# An antibody Fv against a Lactobacillaceae DUF1048 protein

The target was a DUF1048 domain-containing protein from Lactobacillaceae.

Target sequence: MTDIKNSIHNMLADKKRYKQFLKDTQALPVPYAETVNALTKYIWNFAGSGAAMEVLEEVLHIFQESSVENVSVRQIVGEDPVEFAENIMAQYPEQLWLIKYRNRLRQKVAEAEKL

Starting Fv, numbered sequentially along each chain: VH: DVQLQESGPSLVKPSQTLSLTCSVTGDSKRIKLLSWIRKFPGNRLEYMGYVSYNGNTYYNPSLKSRISITRDTSKNQYYLDLNSVTTEDTATYYCANALHGYWGQGTLVTVSA VL: DIVLTQSPATLSVTPGNSVSLSCRASQSVGNYLHWYQQKSHESPRLLIKFANQLASGIPSRFSGSGSGTDFTLSINSVETEDFGMYFCQQLYKDPRTFGGGTKLEIK

Backbone model:
Amino acid sequence: MTDIKNSIHNMLADKKRYKQFLKDTQALPVPYAETVNALTKYIWNFAGSGAAMEVLEEVLHIFQESSVENVSVRQIVGEDPVEFAENIMAQYPEQLWLIKYRNRLRQKVAEAEKL
Amino acid sequence: DVQLQESGPSLVKPSQTLSLTCSVTGDSKRIKLLSWIRKFPGNRLEYMGYVSYNGNTYYNPSLKSRISITRDTSKNQYYLDLNSVTTEDTATYYCANALHGYWGQGTLVTVSA
Amino acid sequence: DIVLTQSPATLSVTPGNSVSLSCRASQSVGNYLHWYQQKSHESPRLLIKFANQLASGIPSRFSGSGSGTDFTLSINSVETEDFGMYFCQQLYKDPRTFGGGTKLEIK
């Protein structure tokens, strides 16, 4: 009962954070909003590792500050938006998304070699 | 929340380098871009430049190669260096984060012999 | 350089009345124009971003309008804490420039 109630509470809190994130994204000027939308879709592919909202909020904050200062989308993301997104993900515990899956693969192959 | 505070000398001699520090306290992770603005006597404001979280900079062309804006992420500090100052550089210097509408208190720097 | 001309230089108003402050750009800046307030002995703070978006924590009696070259900051029912300096800033073209300011003072 307590575990189910805590799980439901966490789901509702995450939903509220995400709704606020979407509202704040929509308040950006269009080029920035569309870029954040694209990065959001990319980053969600990693959501199964836990800390996706922290990464999304970091992206949003970068775009919020940069748009107010009229820093272009190209200057924000550089030449490769995938590199931009992955550099941010690397700064958070969900950096483990990539490291965890890389290490899991290494381990599984090493185990298979001994069979 | 976030607080910004400028520090450095209040008096600098002509031809010297003016060096200021902006210290960030509170939720410092929210600062993704830090800018320097100065206010001359007579209430004229000048945008000097910025440094972003990834180290990118912009400098006002009027300051050309005299200006350097840097940061030390481990100390949550940002730095302004202005070389070869003259009496025309006398101003109140602010560090600012535009999104939150926060400017530091400002520090008056007087350039005189 | 884009010159921002703010008028009037000084505006005297009785609390409770409404005012409009003008910022005119020497060439189009689209909507890349922000408004700042600086009260006596305080640092500036952002009031309006992108010509017409109210900044976080700013009372709804403040509003902004305009685009291109002509911009207005409006204050409905001026309160005593509103007296001070008001600056516009353009960020459309480098160098980024500020207007000369309007002083809002008690009549």

Every structure and outcome here came from computational prediction of the interface, not from measurement.

## Around target Ile62, Glu65 and Glu69

Candidate 1 combined heavy-chain Y53N with light-chain Y92H and R96I. Tyr53 had rested against target Ile62, Tyr92 had grazed Asn70, and Arg96 had held Glu69 through a salt bridge and a hydrogen bond to its backbone. The candidate came out far behind the starting design, the initial reference, in the prediction. No reliable complex emerged, so no single mutation could be blamed.

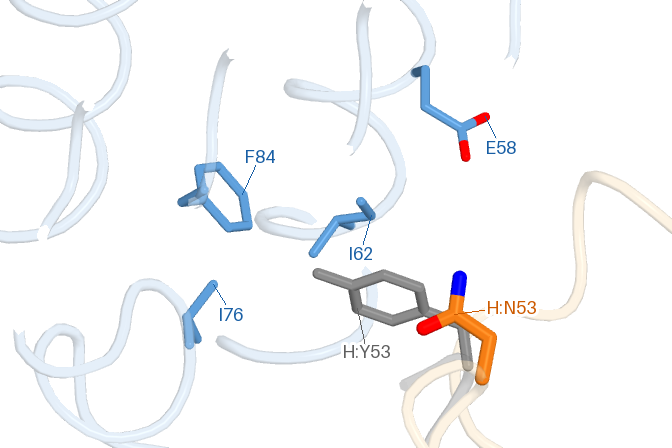
Heavy-chain Y53N near target Glu58, Ile62, Ile76 and Phe84, with the old side chain gray, the new one orange and target residues blue. These views use one predicted model apiece and draw its polar contacts as dashes; a bond that most other predictions lack is treated as absent in the text.

Candidate 2 carried heavy-chain K32F, L33P and L99F. Lys32 had paired with target Glu58 and lain along His61, Ile62 and Glu65. Leu33 had made a backbone hydrogen bond to Glu65, and Leu99 had touched Gln64 and Glu65. Predicted binding was greatly reduced, and the Fv could not be placed with confidence. Losing the positive charge may have contributed, as may proline's lack of a backbone NH.

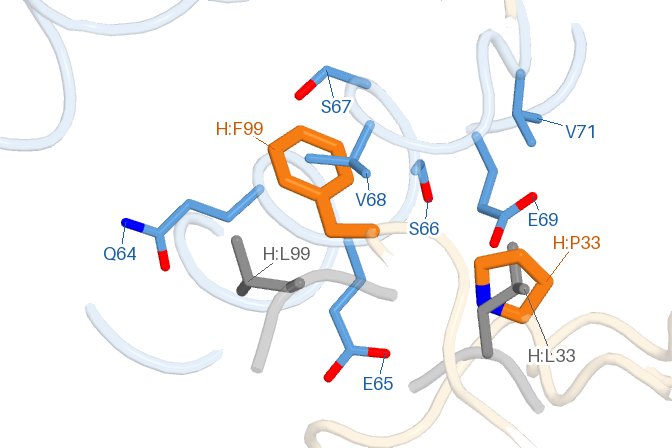
Heavy-chain L99F and L33P beside target Gln64 through Glu69 and Val71.

Candidate 3 joined heavy-chain K32F, L33M and Y50F to light-chain Y32H. Lys32 had reached target Glu58, Leu33 had met Glu65 and Glu69, and the tyrosines had touched Val71 and Asn70, respectively. The set was predicted to be very damaging. Its geometry was uncertain, though phenylalanine again seemed a poor match for the acidic patch at Glu58.

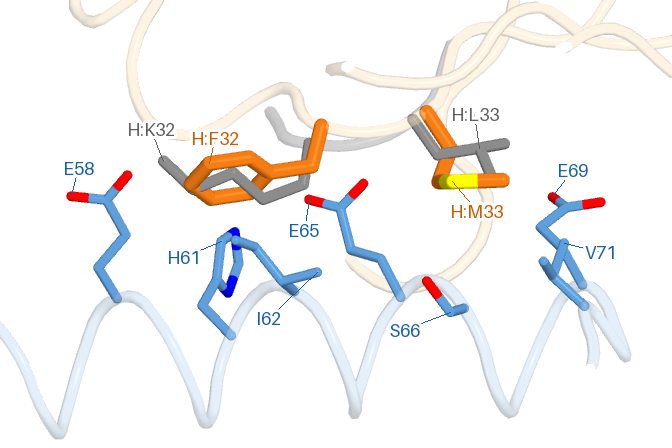
Heavy-chain K32F and L33M near target Glu58, His61, Ile62, Glu65 and Glu69.

## CDR-H3 and the helix from target Gln64 to Glu69

Candidate 4 had one mutation, heavy-chain L99Y, at the leucine that lay against target Gln64 and Glu65. It was predicted to stabilize the complex and became the reference. Tyr99 kept those contacts, reached Val68 and hydrogen-bonded to Gln64. A broad ring with a polar tip probably suited this partly polar, partly hydrophobic helix face.

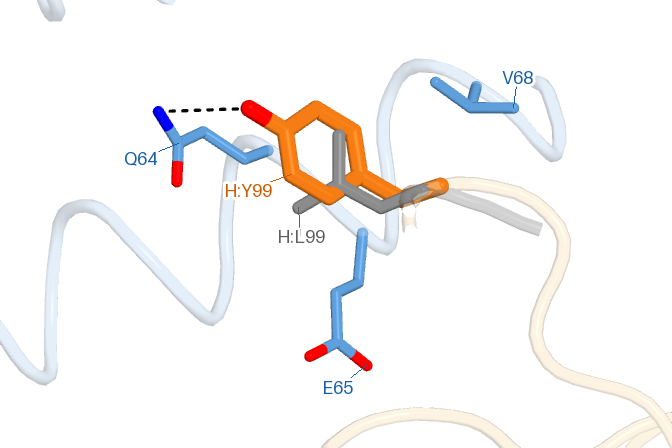
Heavy-chain L99Y with target Gln64, Glu65 and Val68.

Candidate 5 introduced heavy-chain L33V, S35D and Y50H with light-chain R96Y. Leu33, Arg96 and, marginally, Ser35 had contacted target Glu69, while Tyr50 had leaned on Val71. These mutations were expected to hurt badly, and no dependable arrangement was found. Adding an acid near Glu69 while removing its positive partner may have caused repulsion.

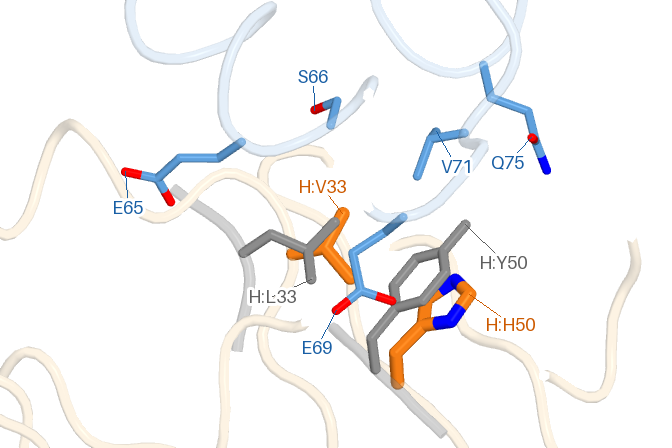
Heavy-chain L33V and Y50H near target Glu65, Ser66, Glu69, Val71 and Gln75.

Candidate 6 comprised heavy-chain N97F and Y99N and light-chain Y32H. The old side chains had hydrogen-bonded to target Glu65, Gln64 and Asn70, respectively. The prediction put it far behind the reference, without a trustworthy structure. One possible cause was that phenylalanine could not replace the hydrogen bond from Asn97.

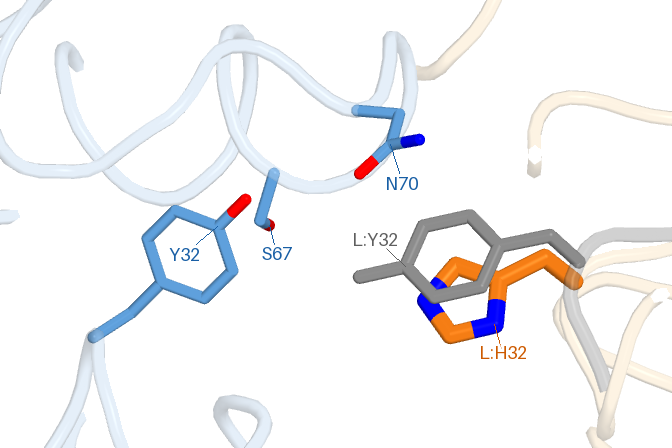
Light-chain Y32H near target Tyr32, Ser67 and Asn70.

## From target Val68 to Ile76, and the acidic patch

Candidate 7 brought together heavy-chain S52I and A98G and light-chain L91A. Ser52 had lacked a steady contact, Ala98 had brushed target Val68 and Glu69, and Leu91 had touched Glu69 and made a backbone hydrogen bond to Asn70. Predicted binding improved, making this the reference.

Ile52 now met Val71, while Gly98 and Ala91 kept their predecessors' contacts. Heavy-chain Leu33, Tyr50 and Tyr53 gained packing against target Glu65, Glu69 and Ile76, respectively, although light-chain Arg96 lost its salt bridge. The new hydrophobic contact and reduced bulk nearby may have allowed a closer fit, but their shares could not be separated.

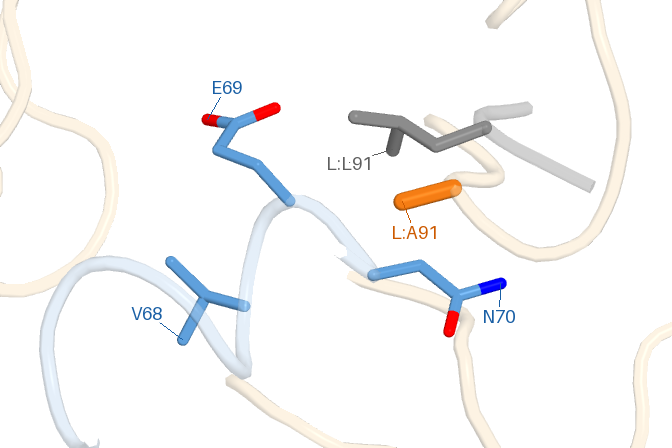
Light-chain L91A with target Val68, Glu69 and Asn70.

Candidate 8 carried heavy-chain I52T and Y99Q with light-chain F50L. Ile52 had touched target Val71; Tyr99 had covered Gln64, Glu65 and Val68; and Phe50 had spanned Pro29, Ser67 and Val68. The combination was predicted to destabilize the complex severely. Thr52 made no lasting contact, Gln99 missed Gln64, Leu50 retained only Pro29, and heavy-chain Tyr53 let go of Ile76. Thinner packing at several sites was the likely cost.

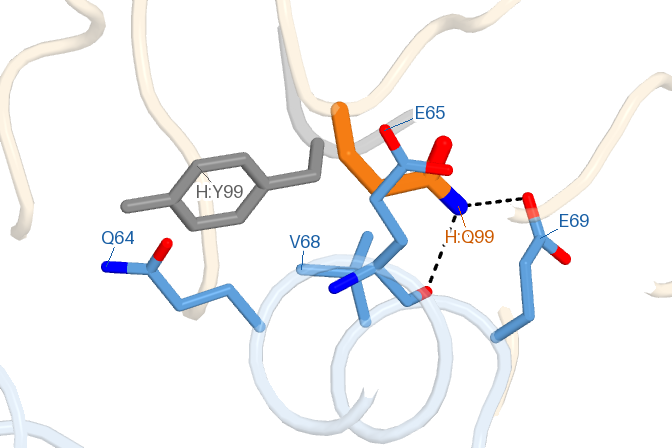
Heavy-chain Y99Q with target Gln64, Glu65, Val68 and Glu69.

Candidate 9 combined heavy-chain K32R and N56D with light-chain D94Q and R96L. Lys32 had paired with target Glu58, Asn56 and Arg96 had bonded to the backbones of Gln75 and Glu69, respectively, and Asp94 had lacked a steady partner. The set was predicted to be advantageous and was carried forward as the reference.

Arg32 formed salt bridges with Glu58 and Glu65 and hydrogen-bonded to His61. Gln94 took over the bond to the Glu69 backbone and touched Asn70, while Leu96 lay against Glu69 and Asp56 against Gln75. Heavy-chain Ser35 and Tyr50 gained hydrogen bonds to Glu69 and Gln75, respectively, though some packing on Glu65 and Glu69 disappeared. Arginine's broad charged group plausibly suited the neighboring glutamates, but no mutation was tested alone.

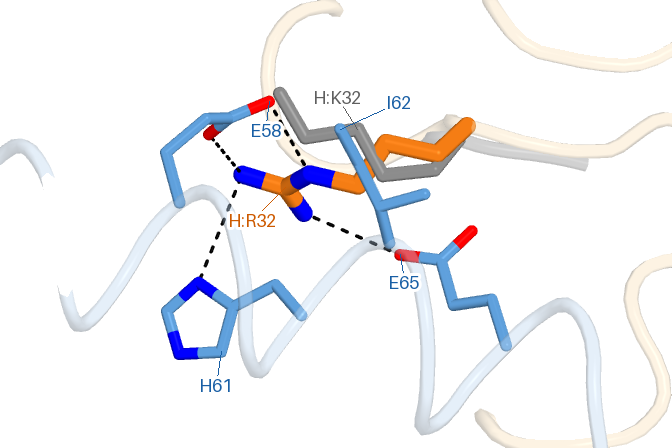
Heavy-chain K32R with target Glu58, His61, Ile62 and Glu65.

## The surroundings of target Glu69 and Asn70

Candidate 10 restored starting residues through heavy-chain Y99L and light-chain A91L and Q94D. Tyr99 had hydrogen-bonded to target Gln64, Ala91 to Asn70 through its backbone, and Gln94 to the Glu69 backbone. Predicted binding fell sharply, and the placement was unreliable. Since the starting design had accommodated all three residues, their effect probably depended on the mutations around them.

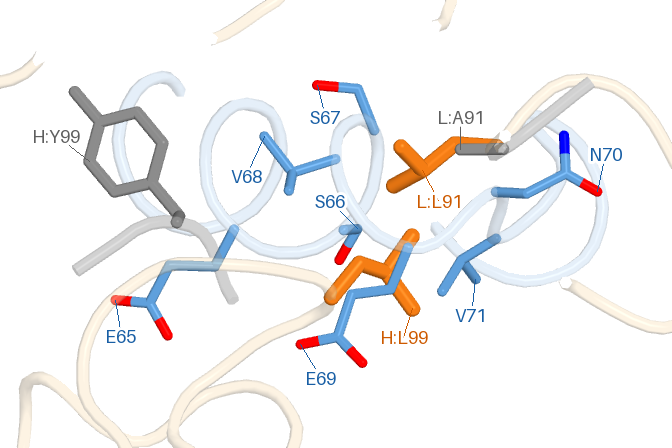
Heavy-chain Y99L and light-chain A91L beside target Glu65 through Val71.

Candidate 11 had only heavy-chain S35V, at the serine that hydrogen-bonded to target Glu69. It was predicted to be tolerated, with no clear gain, so the reference stayed. Val35 rested against Glu69 instead, and target Asn70 lost its backbone hydrogen bond from light-chain Tyr92 and its contact with light-chain Gln94. The serine's hydrogen bond appeared dispensable, or else was offset by packing.

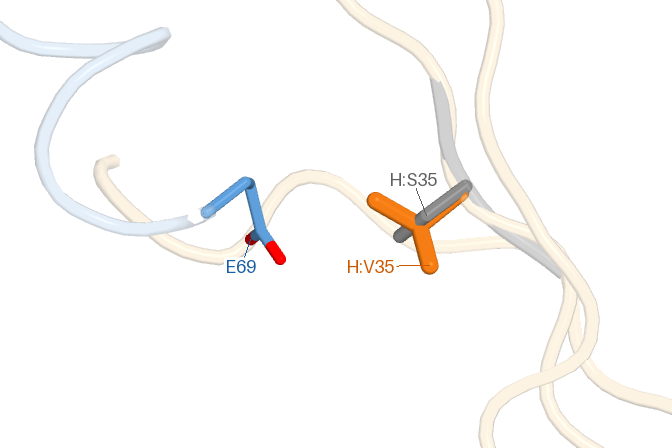
Heavy-chain S35V with target Glu69.

Candidate 12 introduced heavy-chain R30K, Y50E and N97T with light-chain F50L. Arg30 had skimmed target Glu65, Asn97 had hydrogen-bonded to it, Tyr50 had engaged Val71 and Gln75, and Phe50 had covered Pro29, Ser67 and Val68. It finished far behind in the prediction. The Fv shifted, with Glu50 close to target Glu69, which lost its hydrogen bonds from heavy-chain Ser35 and Tyr47. Lys30 and Thr97 scarcely reached Glu65, and Leu50 kept only Val68. Charge repulsion and reduced aromatic packing were plausible causes.

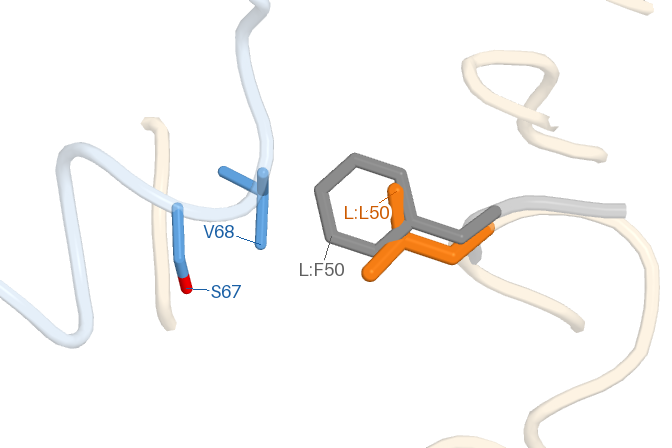
Light-chain F50L with target Ser67 and Val68.

## The heavy-chain loops at target Glu65 and Gln75

Candidate 13 carried heavy-chain L33V, Y53F, N97K and Y99G. Leu33 had contacted target Glu65 and Glu69, and Tyr53 had nestled among Ile62, Ile76 and Phe84, bonding to the Ile76 backbone. Asn97 and Tyr99 had hydrogen-bonded to Glu65 and Gln64, respectively. Predicted binding was essentially unchanged, and the reference was kept.

Val33 touched Ser66, Phe53 preserved the hydrophobic contacts, and Lys97 formed a salt bridge with Glu65, while Gly99 hardly met the target. Other heavy-chain hydrogen bonds rearranged: Arg32 lost its bond to His61, for example, while Asn54 gained one to the Gln75 backbone and His100 to Glu69. The new polar contacts may have compensated for the missing Tyr99 ring.

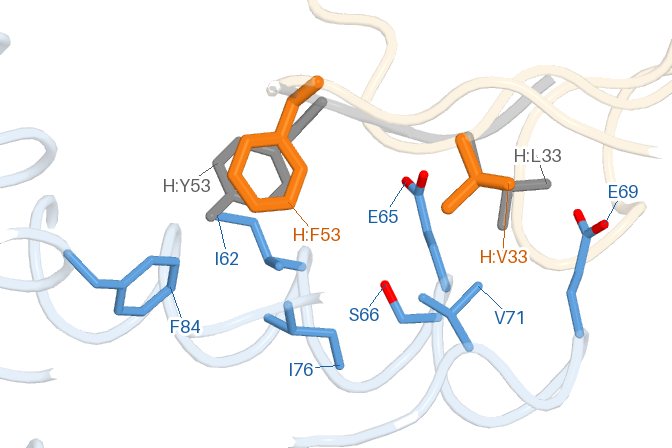
Heavy-chain Y53F and L33V near target Ile62, Glu65, Ser66, Glu69, Ile76 and Phe84.

Candidate 14 paired heavy-chain D56T and Y99T with light-chain F50D and L96A. Asp56 had touched target Gln75 and Leu96 had touched Glu69, while Tyr99 and Phe50 had both rested on Val68 and nearby residues. The mutations were expected to hurt greatly. No credible complex was available to explain this, although losing both rings and placing a charge by Pro29 and Val68 looked unfavorable.

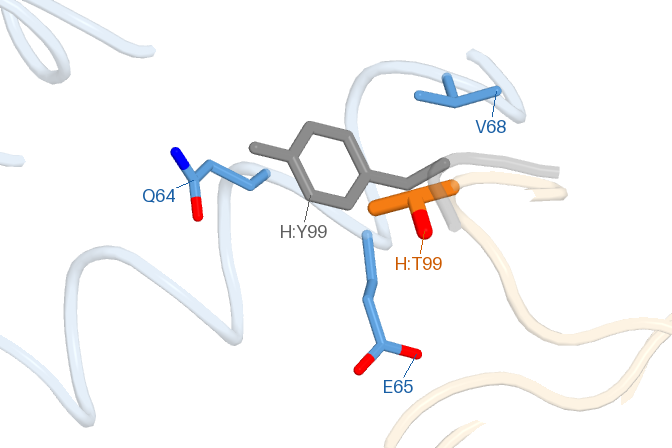
Heavy-chain Y99T with target Gln64, Glu65 and Val68.

Candidate 15 comprised heavy-chain R32K, N54D and H100F and light-chain A91V. Arg32 had bridged target Glu58 and Glu65, Asn54 had grazed Gln75 and Ile76, His100 had hydrogen-bonded to Glu65, and the Ala91 backbone had bonded to Asn70. The set was predicted to be strongly destabilizing, leaving the contacts unresolved. Lysine had fitted earlier references, so a combined weakening of the polar contacts around Glu65 seemed likelier than R32K alone.

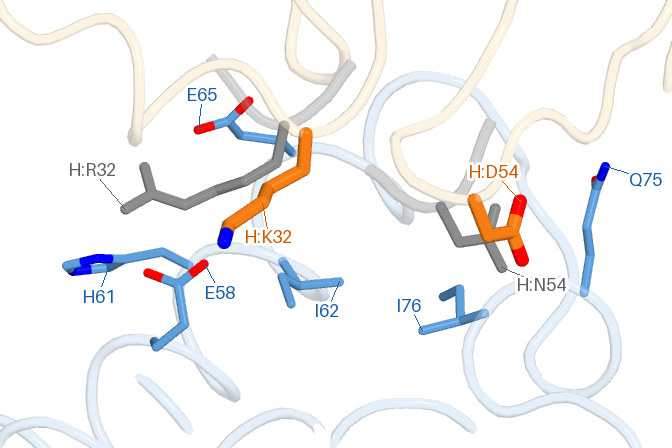
Heavy-chain R32K and N54D near target Glu58, His61, Ile62, Glu65, Gln75 and Ile76.

## The whole interface

Candidate 9 was the best overall, far ahead of the start in the prediction and with a confidently modelled interface. It carried heavy-chain K32R, S52I, N56D, A98G and L99Y and light-chain L91A, D94Q and R96L.

Final Fv: VH: DVQLQESGPSLVKPSQTLSLTCSVTGDSKRIRLLSWIRKFPGNRLEYMGYVIYNGDTYYNPSLKSRISITRDTSKNQYYLDLNSVTTEDTATYYCANGYHGYWGQGTLVTVSA VL: DIVLTQSPATLSVTPGNSVSLSCRASQSVGNYLHWYQQKSHESPRLLIKFANQLASGIPSRFSGSGSGTDFTLSINSVETEDFGMYFCQQAYKQPLTFGGGTKLEIK

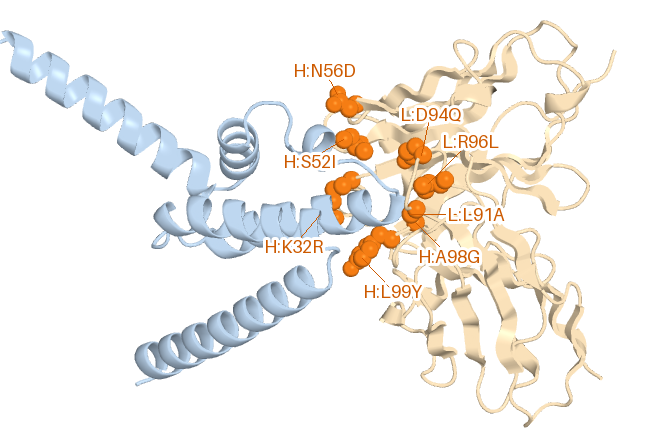
The final complex, with the target pale blue, the binder pale orange and side chains that differ from the start as orange spheres.

The predictions favored a positive side chain at heavy-chain 32, arginine in the best design, facing target Glu58 and Glu65, with hydrogen-bond donors at heavy-chain 97 and 100. Target Glu69 accepted a mix of hydrogen bonds and packing from heavy-chain 35 and 47 and light-chain 94 and 96, without needing a salt bridge.

They also favored aromatic rings at heavy-chain 53 against Ile62, Ile76 and Phe84, at heavy-chain 50 against Val71 and Gln75, and at light-chain 50 against Pro29 and Val68. Heavy-chain Tyr99 was the only gain isolated by a single mutation, though glycine was tolerated there in a set that included Lys97. Hydrophobic heavy-chain Ile52 and small residues at heavy-chain 98 and light-chain 91 were favored as a group.

The predictions disfavored combinations that removed the charge facing Glu58, put acids at heavy-chain 35 or 50 beside Glu69, replaced Glu65's polar partners with phenylalanine, or took the ring from light-chain 50. Each of these warnings rested on mutations made together, so none was established for one position alone.